The target is the PNT domain of human Friend leukemia integration 1 transcription factor.

Target sequence: PPPPNMTTNERRVIVPADPTLWTQEHVRQWLEWAIKEYSLMEIDTSFFQNMDGKELCKMNKEDFLRATTLYNTEVLLSHLSYLRESS

Starting nanobody, numbered sequentially along the chain: EVQVVESGGGLVQPGGSLRLSCAASGFTSSFSSYFMGWYRQAPGNQHERVAIINFNGNTDYPDSVKGRFTISRDNAKNTGYLQMNSLKSEDTAVYYCATIRFGLGLSVRRYWGQGTQVTVSS

A model of the two together, with the target as the first chain:
């Protein structure tokens, strides 16, 4: 089979299952993981500095668009929605 | 198990067009909940993402193919497509389709096909 786009090894980042419970450090870990896993470019990561999961989960599409592109926003929002539905 | 099969490759002259298909099956959830991407690899090179489309139909392309390649999906047929226009010799590669879903926690699952050869040669 062809090599994976980014890496063959799954990253293990341990965060609470419910993203509304994430600390600021969990949010940072999630964002760093997502950037690498999906090759997300053009993200102003400082926008999320000092944000916890409660604040993150209140963000809508327009909020994310202040920090990144439409494509990246859709990836991040979809993942947060998936995590909340599966927790 | 999710299975992915690419088709539509072939030999084409520079300036020509090809349409690749990606047939996917074996999902435990709706195909509409997966991302789709097209990647290519020429001999001796690392693979390169050439198109990706998310659940909402938003797309992304690298500059090398922007304006020439178009990814699309037909969720009713569990099929993705890559329309390749204005082909150049540099586009010669094996093209792979991938479907991608979120996994448990912070993880993803990627399902790759075996690839389809595209050769652009005068």

All structures, and all judgments of whether a substitution helps or harms binding, are computed rather than measured.

Trial 1 makes R110Y in CDR3, where the arginine forms a salt bridge with target E37 and hydrogen bonds to its backbone. Relative to the starting design, which is the first reference, predicted affinity is lowered. No reliable pose emerges, so the lost charge pair is only a possible cause in this background.

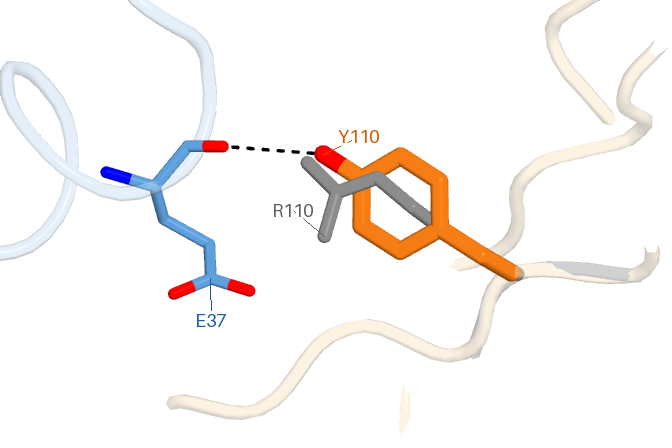
R110Y beside target E37, with the old side chain gray, the new one orange and target residues blue. Each close-up shows one of several predicted models, with close polar atoms joined by dashes; the text follows the consensus of the predictions, so the two can differ.

Trial 2 is N58I+T59S+F102P+V108P. In CDR2, N58 meets target L70 and T59 grazes target Y71; in CDR3, F102 lies against target Y38, S78, H79 and Y82, and V108 against target W33, E37 and Y38. Next to the reference, the variant is predicted to bind far worse. It cannot be placed with confidence. The prolines together may distort CDR3, but no substitution is isolated.

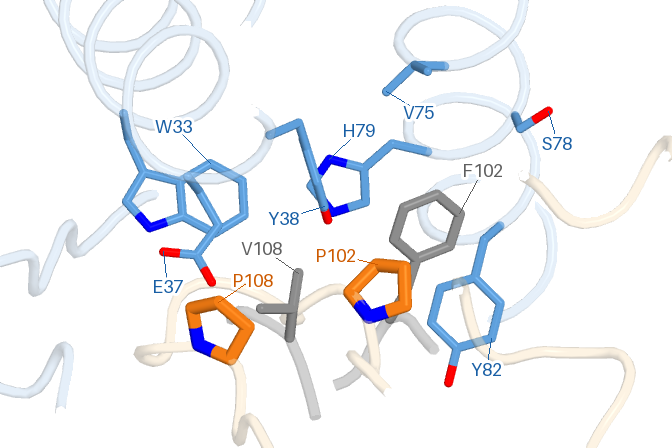
F102P+V108P with target W33, E37, Y38, H79 and Y82.

Trial 3, L106F, enlarges a CDR3 leucine that nestles among target V13, V15, W30 and W33. The modelled affinity about equals that of the reference. The ring keeps those partners and reaches target W22 and Q29, while binder N58 and G103 lose contacts. This hydrophobic patch appears to accept a larger side chain without rewarding it.

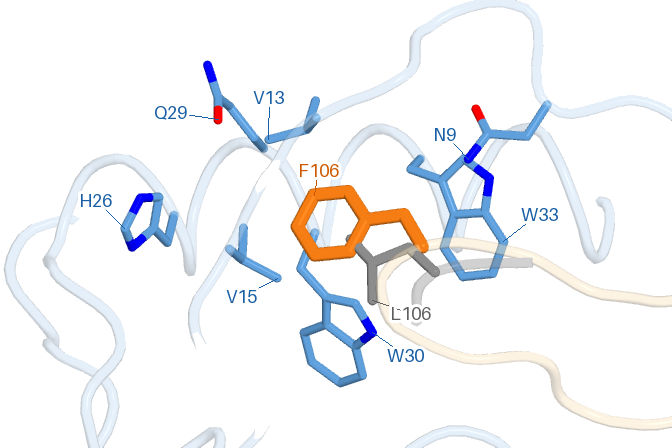
L106F among target V13, V15, Q29, W30 and W33.

Trial 4 is N56S+D60N+F102P. Binder N56 hydrogen bonds to target E74, D60 rests on target Y71, and F102 spans target Y38, S78, H79 and Y82. Predicted affinity versus the reference is similar. The proline retains target H79 and Y82, and the pose shifts, exchanging some CDR2 packing for framework contacts with target T7, which may compensate.

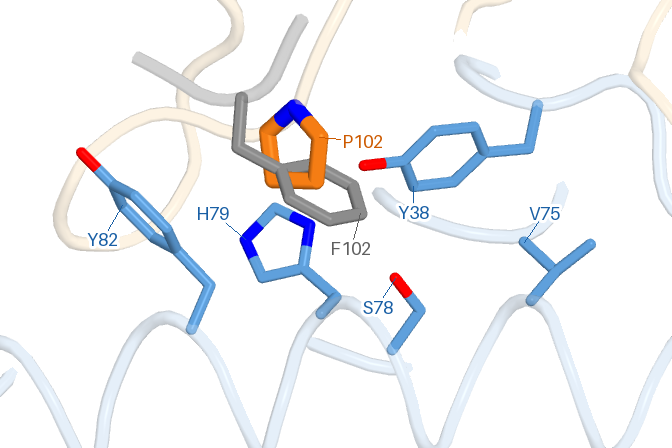
F102P with target Y38, S78, H79 and Y82.

Trial 5 is N54R+F102W+S107H. Binder N54 leans on target Y71, F102 occupies its site by target H79 and Y82, and S107 brushes target E10 and W33. Predicted binding is greatly diminished. The pose is uncertain; every replacement is larger, so crowding is plausible.

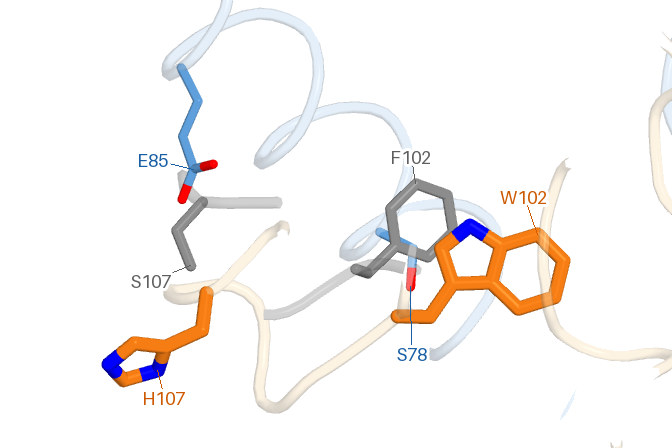
F102W+S107H near target S78 and E85, with the old binder laid onto the new pose.

For trial 6, consider N54L+N56S+N58V+L104P. The CDR2 asparagines contact target Y71, E74 and L70 respectively, and binder L104 skims target Y82. Relative to the reference, predicted affinity is greatly raised, and this variant becomes the reference. L54 now covers target Y71, E74 and V75, V58 covers target L70, Y71 and E74, and framework R49 gains a hydrogen bond to target Y71. Binder S56 and P104 make only slight contact. Nonpolar side chains probably suit this helical surface better than amides, which are costly to strip of water, though the credit belongs to the whole set.

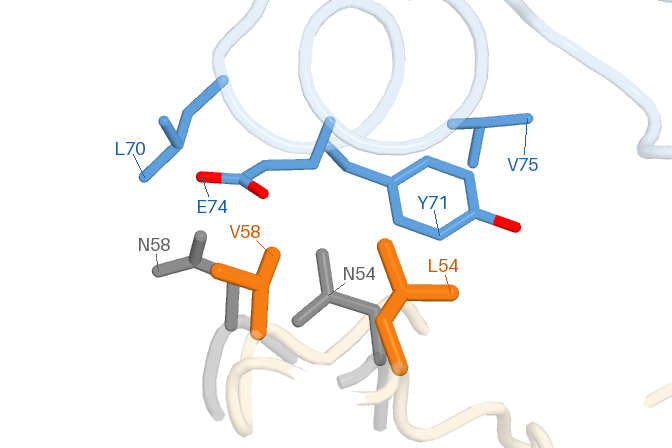
N54L+N58V against target L70, Y71, E74 and V75.

Trial 7 is M36V+D60L+G103L. M36 in CDR1 has no lasting target contact, while binder D60 meets target Y71 and G103 grazes target Y82. Next to the reference, the variant is expected to bind far worse. With no dependable pose, a disturbed nanobody core cannot be told apart from a poor fit at the interface.

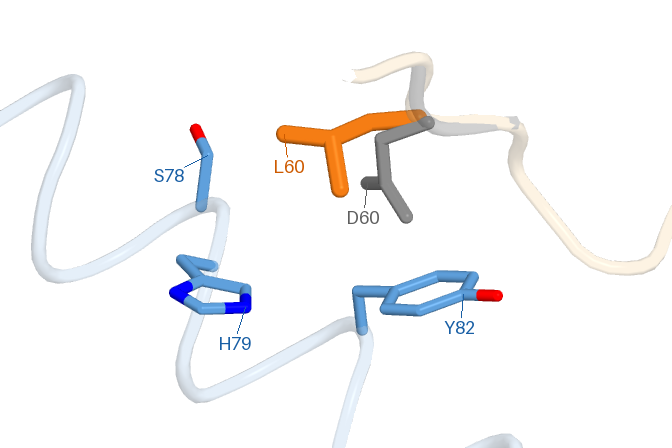
D60L with target S78, H79 and Y82, the old binder overlaid on the new pose.

Trial 8 is I52F+S56R+G103L+S107V. Binder I52 sits against target Y71, while S56, G103 and S107 lightly touch target E74, Y82 and W33 respectively. The computed affinity trails that of the reference by a wide margin. R56 forms a salt bridge with target E74 and V107 reaches target E10, but binder R49 loses its hydrogen bonds to target Y38 and Y71, and F102 leaves target Y38. The added contacts apparently fail to repay these losses.

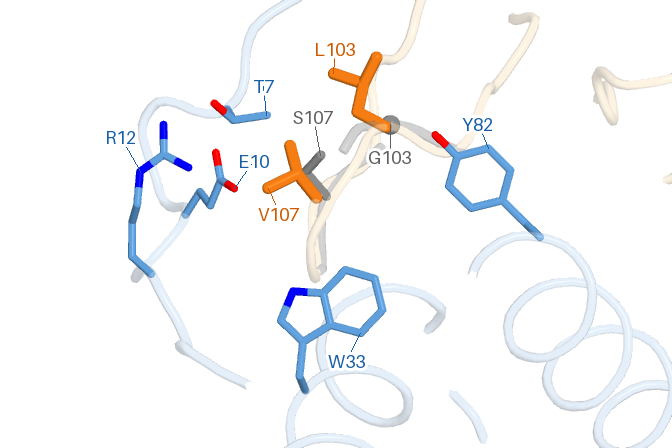
G103L+S107V with target E10, W33 and Y82.

Trial 9, I100L+F102P+V108A, lies within CDR3. I100 has no steady partner, F102 contacts target Y38, S78, H79 and Y82, and V108 contacts target W33, E37 and Y38. Predicted affinity versus the reference is similar. The proline keeps target H79 and Y82, and the alanine keeps the valine's partners. L100 picks up target Y38, perhaps offsetting the missing phenyl ring.

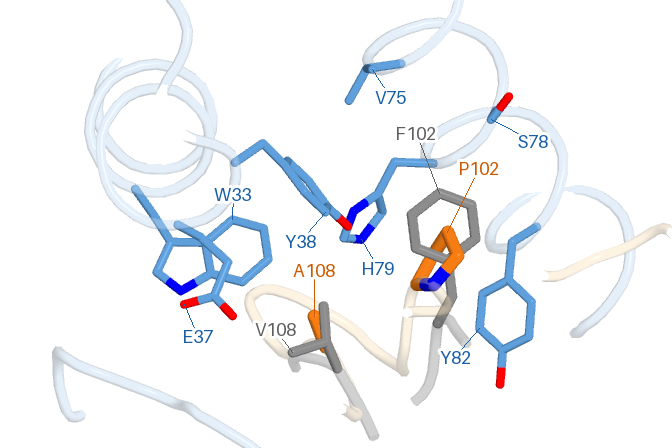
F102P+V108A with target W33, E37, Y38, H79 and Y82.

Trial 10, S56N, changes a CDR2 serine that only just reaches target E74. Predicted binding is preserved, and the reference keeps serine. The asparagine hydrogen bonds to target E74, while binder V58 slips off target L70. That bond may be worth little more than the bonds to water it replaces.

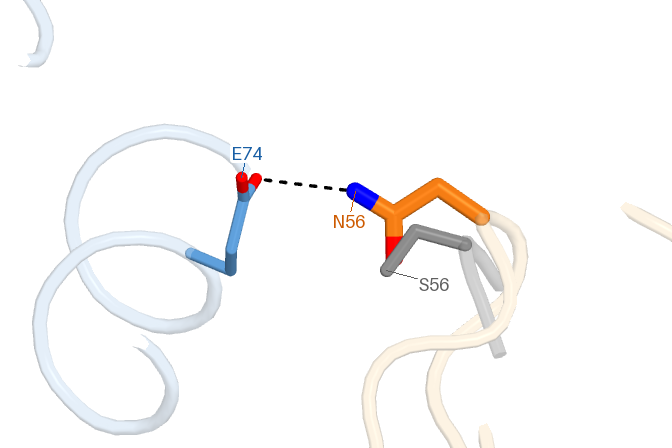
S56N beside target E74.

Trial 11 is I52W+S56R+T59W+D60R. Binder I52 and D60 press on target Y71, T59 grazes it, and S56 lies near target E74. Relative to the reference, predicted affinity is sharply lowered. No trustworthy pose results, and so much added bulk may simply not fit around the target tyrosine.

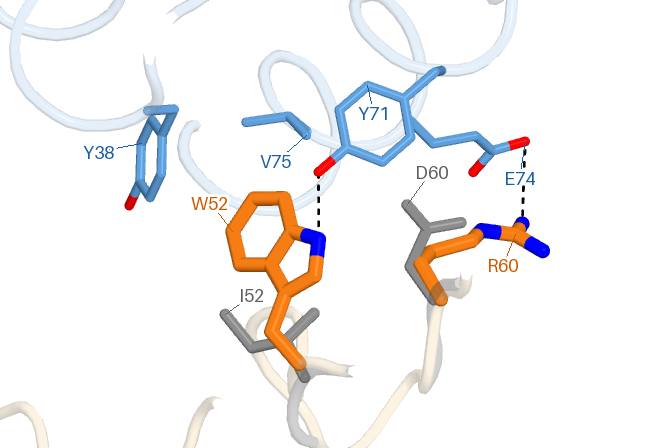
I52W+D60R with target Y38, Y71, E74 and V75, the old binder overlaid on the new pose.

Trial 12 is F55T+T59V+L106H+R110K. Binder F55 and T59 brush target S78 and Y71, L106 fills the patch at target W30 and W33, and R110 pairs with target E37. Next to the reference, the variant is predicted to bind far worse. H106 keeps target V13 and V15 but leaves the tryptophans, and K110 trades target E37 for M6 and T7. A polar ring in a hydrophobic site is a likely cost, possibly compounded by losing hold of the glutamate.

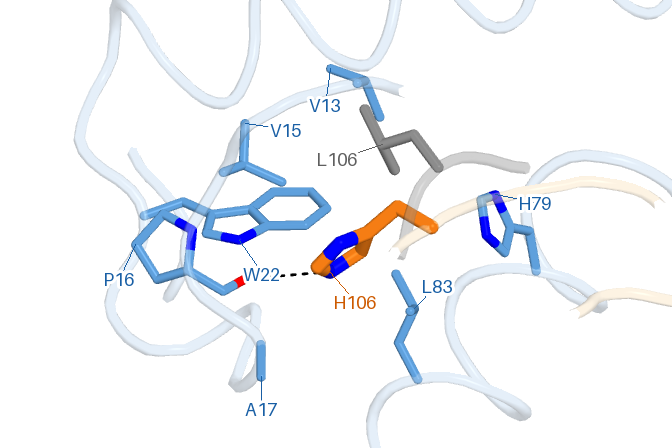
L106H among target V13, V15, P16 and L83.

Trial 13 is L54Y+L106Y+V108Y. These aliphatic binder residues lie against target Y71 and V75, W30 and W33, and E37 and Y38 respectively. The modelled affinity falls far short of the reference's. The complex is too uncertain to read, but the tyrosines together may overfill these sites.

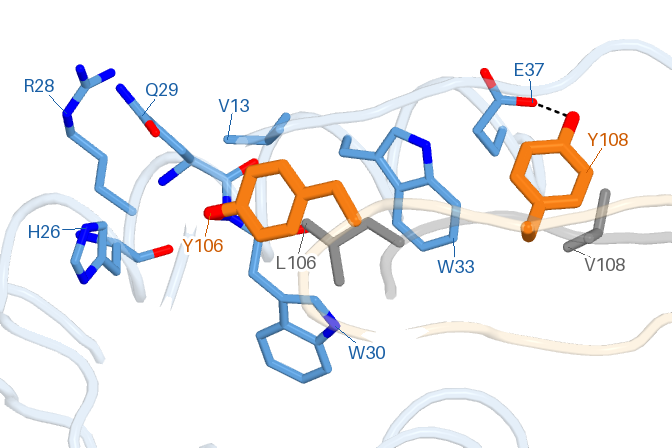
L106Y+V108Y with target V13, W30, W33 and E37.

Trial 14 is F102Y+G103Y+R110E. Binder F102 lies between target Y38 and Y82, G103 skims the latter, and R110 forms its salt bridge with target E37. Predicted affinity versus the reference is far lower. There is no credible pose; repulsion between the glutamates and crowding at the former glycine are both possible.

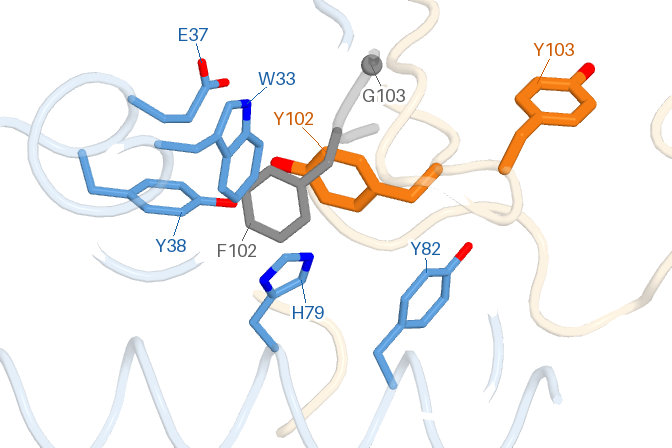
F102Y+G103Y with target Y38, H79 and Y82, the old binder overlaid on the new pose.

Trial 15 is D60N+V108S+R109V. Binder D60 rests on target Y71, V108 on target W33, E37 and Y38, and R109 has no stable contact. Predicted binding is enhanced, and all three substitutions enter the reference. S108 hydrogen bonds to target E37 and Y38, N60 stays on target Y71, and V109 remains free of the target. The backbone of binder G103 also regains a bond to target Y82. A small hydroxyl plausibly suits the carboxylate and phenol, although the serine is not tested alone.

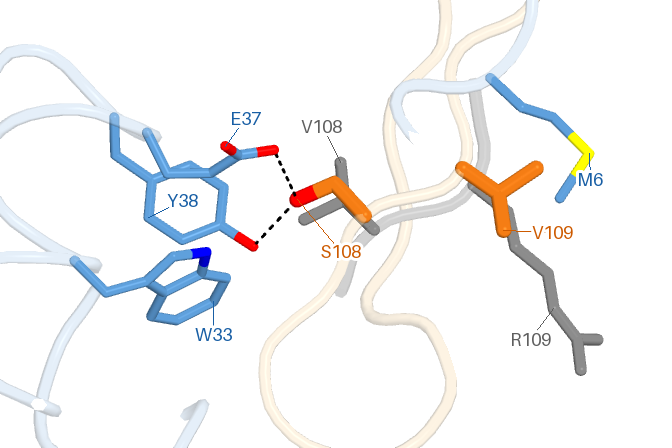
V108S+R109V with target M6, W33, E37 and Y38.

For trial 16, consider N60I+G103F+L106R. Binder N60 touches target Y71, G103 bonds to target Y82, and L106 sits among target V13, V15, W30 and W33. Relative to the reference, predicted affinity is greatly lowered. No pose is convincing. Placing a charge in the hydrophobic patch is a likely penalty, though the other changes may contribute.

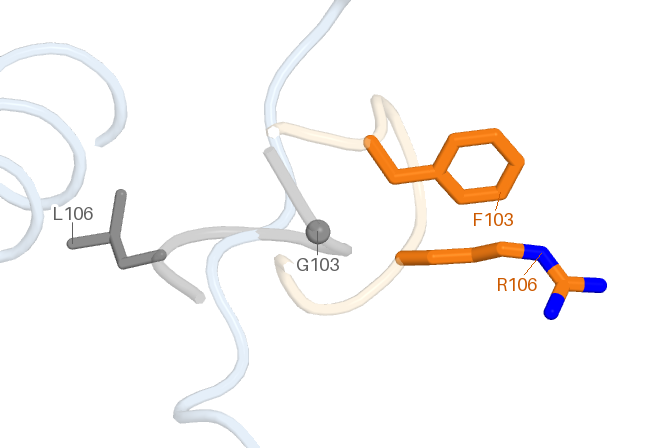
G103F+L106R, with the old binder laid onto the new pose.

Trial 17 is V58L+S108Y+R110S. Binder V58 covers target L70, Y71 and E74, S108 bonds to target E37 and Y38, and R110 pairs with target E37. Next to the reference, the variant is expected to bind worse. Y108 packs broadly and bonds to target T8 and E37, but S110 leaves that glutamate, L58 leaves target Y71, and binder R49 loses its bonds to target Y38 and Y71. These losses seem to outweigh the new packing.

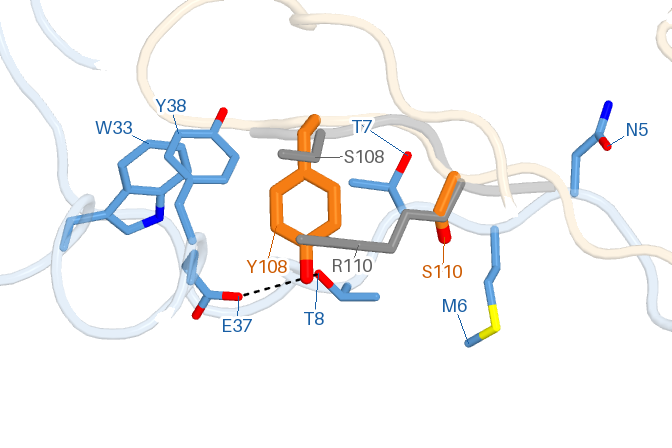
S108Y+R110S with target M6, T8, W33, E37 and Y38.

Trial 18 is V58I+F102P+S108A+R110Y. Binder V58 lies by target Y71, F102 spans target Y38, S78, H79 and Y82, and S108 and R110 both engage target E37. The computed affinity roughly equals that of the reference. In a shifted pose, I58 keeps the valine's partners, P102 and A108 give up target Y38, and Y110 packs against and hydrogen bonds to target E37. Gains and losses may cancel.

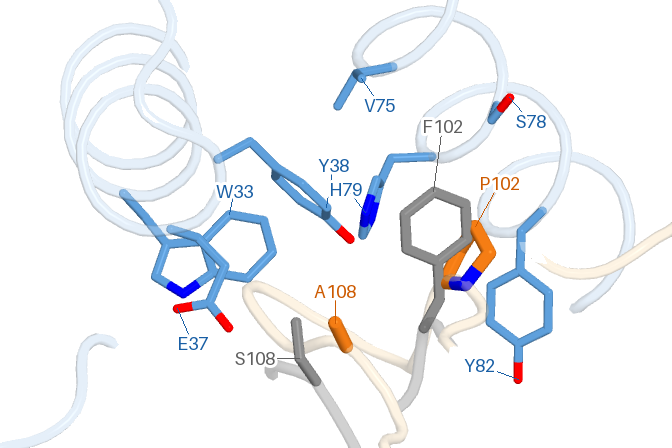
F102P+S108A with target W33, E37, Y38, H79 and Y82.

Trial 19 makes R110Y alone, replacing the arginine paired with target E37. Predicted binding is enhanced, and the substitution is kept. The tyrosine lies against target E37 and hydrogen bonds to it, while binder F35 and I52 gain target Y38 and L106 gains target W22. The same substitution is unfavorable in trial 1, so its value depends on the background. Nearby binder S108 may help accommodate the ring, but the contacts do not establish which earlier change matters.

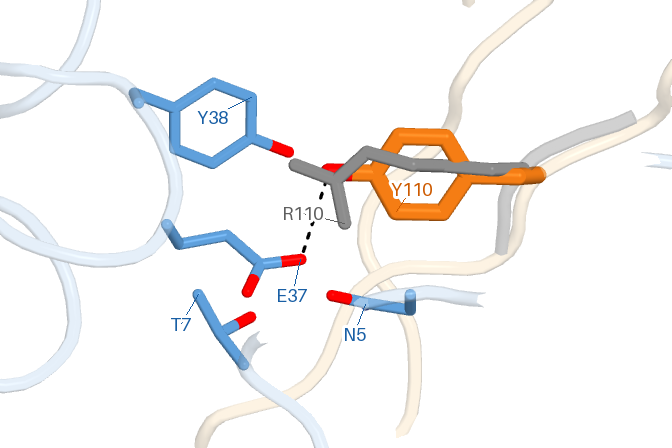
R110Y with target N5, T7, E37 and Y38.

The best design overall is that of trial 19, carrying N54L+N56S+N58V+D60N+L104P+V108S+R109V+R110Y. Its interface is confidently modelled, and its predicted binding is far better than the start's.

Final sequence: EVQVVESGGGLVQPGGSLRLSCAASGFTSSFSSYFMGWYRQAPGNQHERVAIILFSGVTNYPDSVKGRFTISRDNAKNTGYLQMNSLKSEDTAVYYCATIRFGPGLSSVYYWGQGTQVTVSS

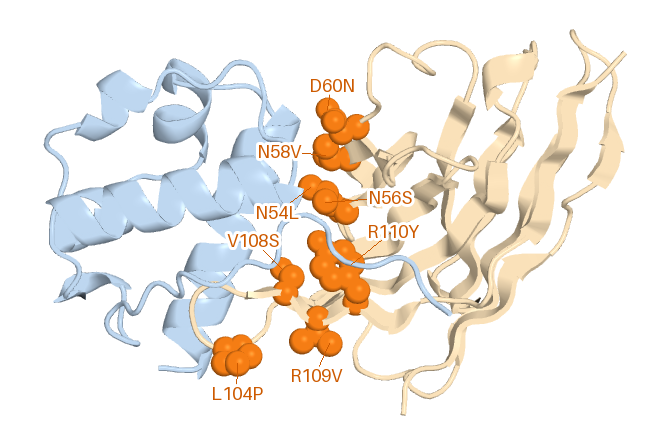
The final complex, with the target pale blue, the binder pale orange and side chains that differ from the start as orange spheres.

The predictions favor a binder whose CDR2 covers target L70, Y71, E74 and V75 with medium-sized aliphatic side chains, as I52, L54 and V58 do. Framework R49 supports them with hydrogen bonds to target Y38 and Y71. Binder position 56 takes serine or asparagine equally well, and position 60 takes aspartate or asparagine.

In CDR3, they favor leucine or phenylalanine at 106 for the patch formed by target V13, V15, W30 and W33. Phenylalanine at 102 and glycine at 103 suit the surface around target Y82, with proline at 102 tolerated in several combinations. At target E37 and Y38, the preferred pairing is a small serine at 108 with tyrosine at 110, although arginine at 110 fares better in the starting background.

The predictions argue against polar or charged residues at 106, bulk at 103, large side chains crowded around target Y71, and residues at 110 that abandon or repel target E37. Each of these warnings rests on combined substitutions, so none is established for a single position.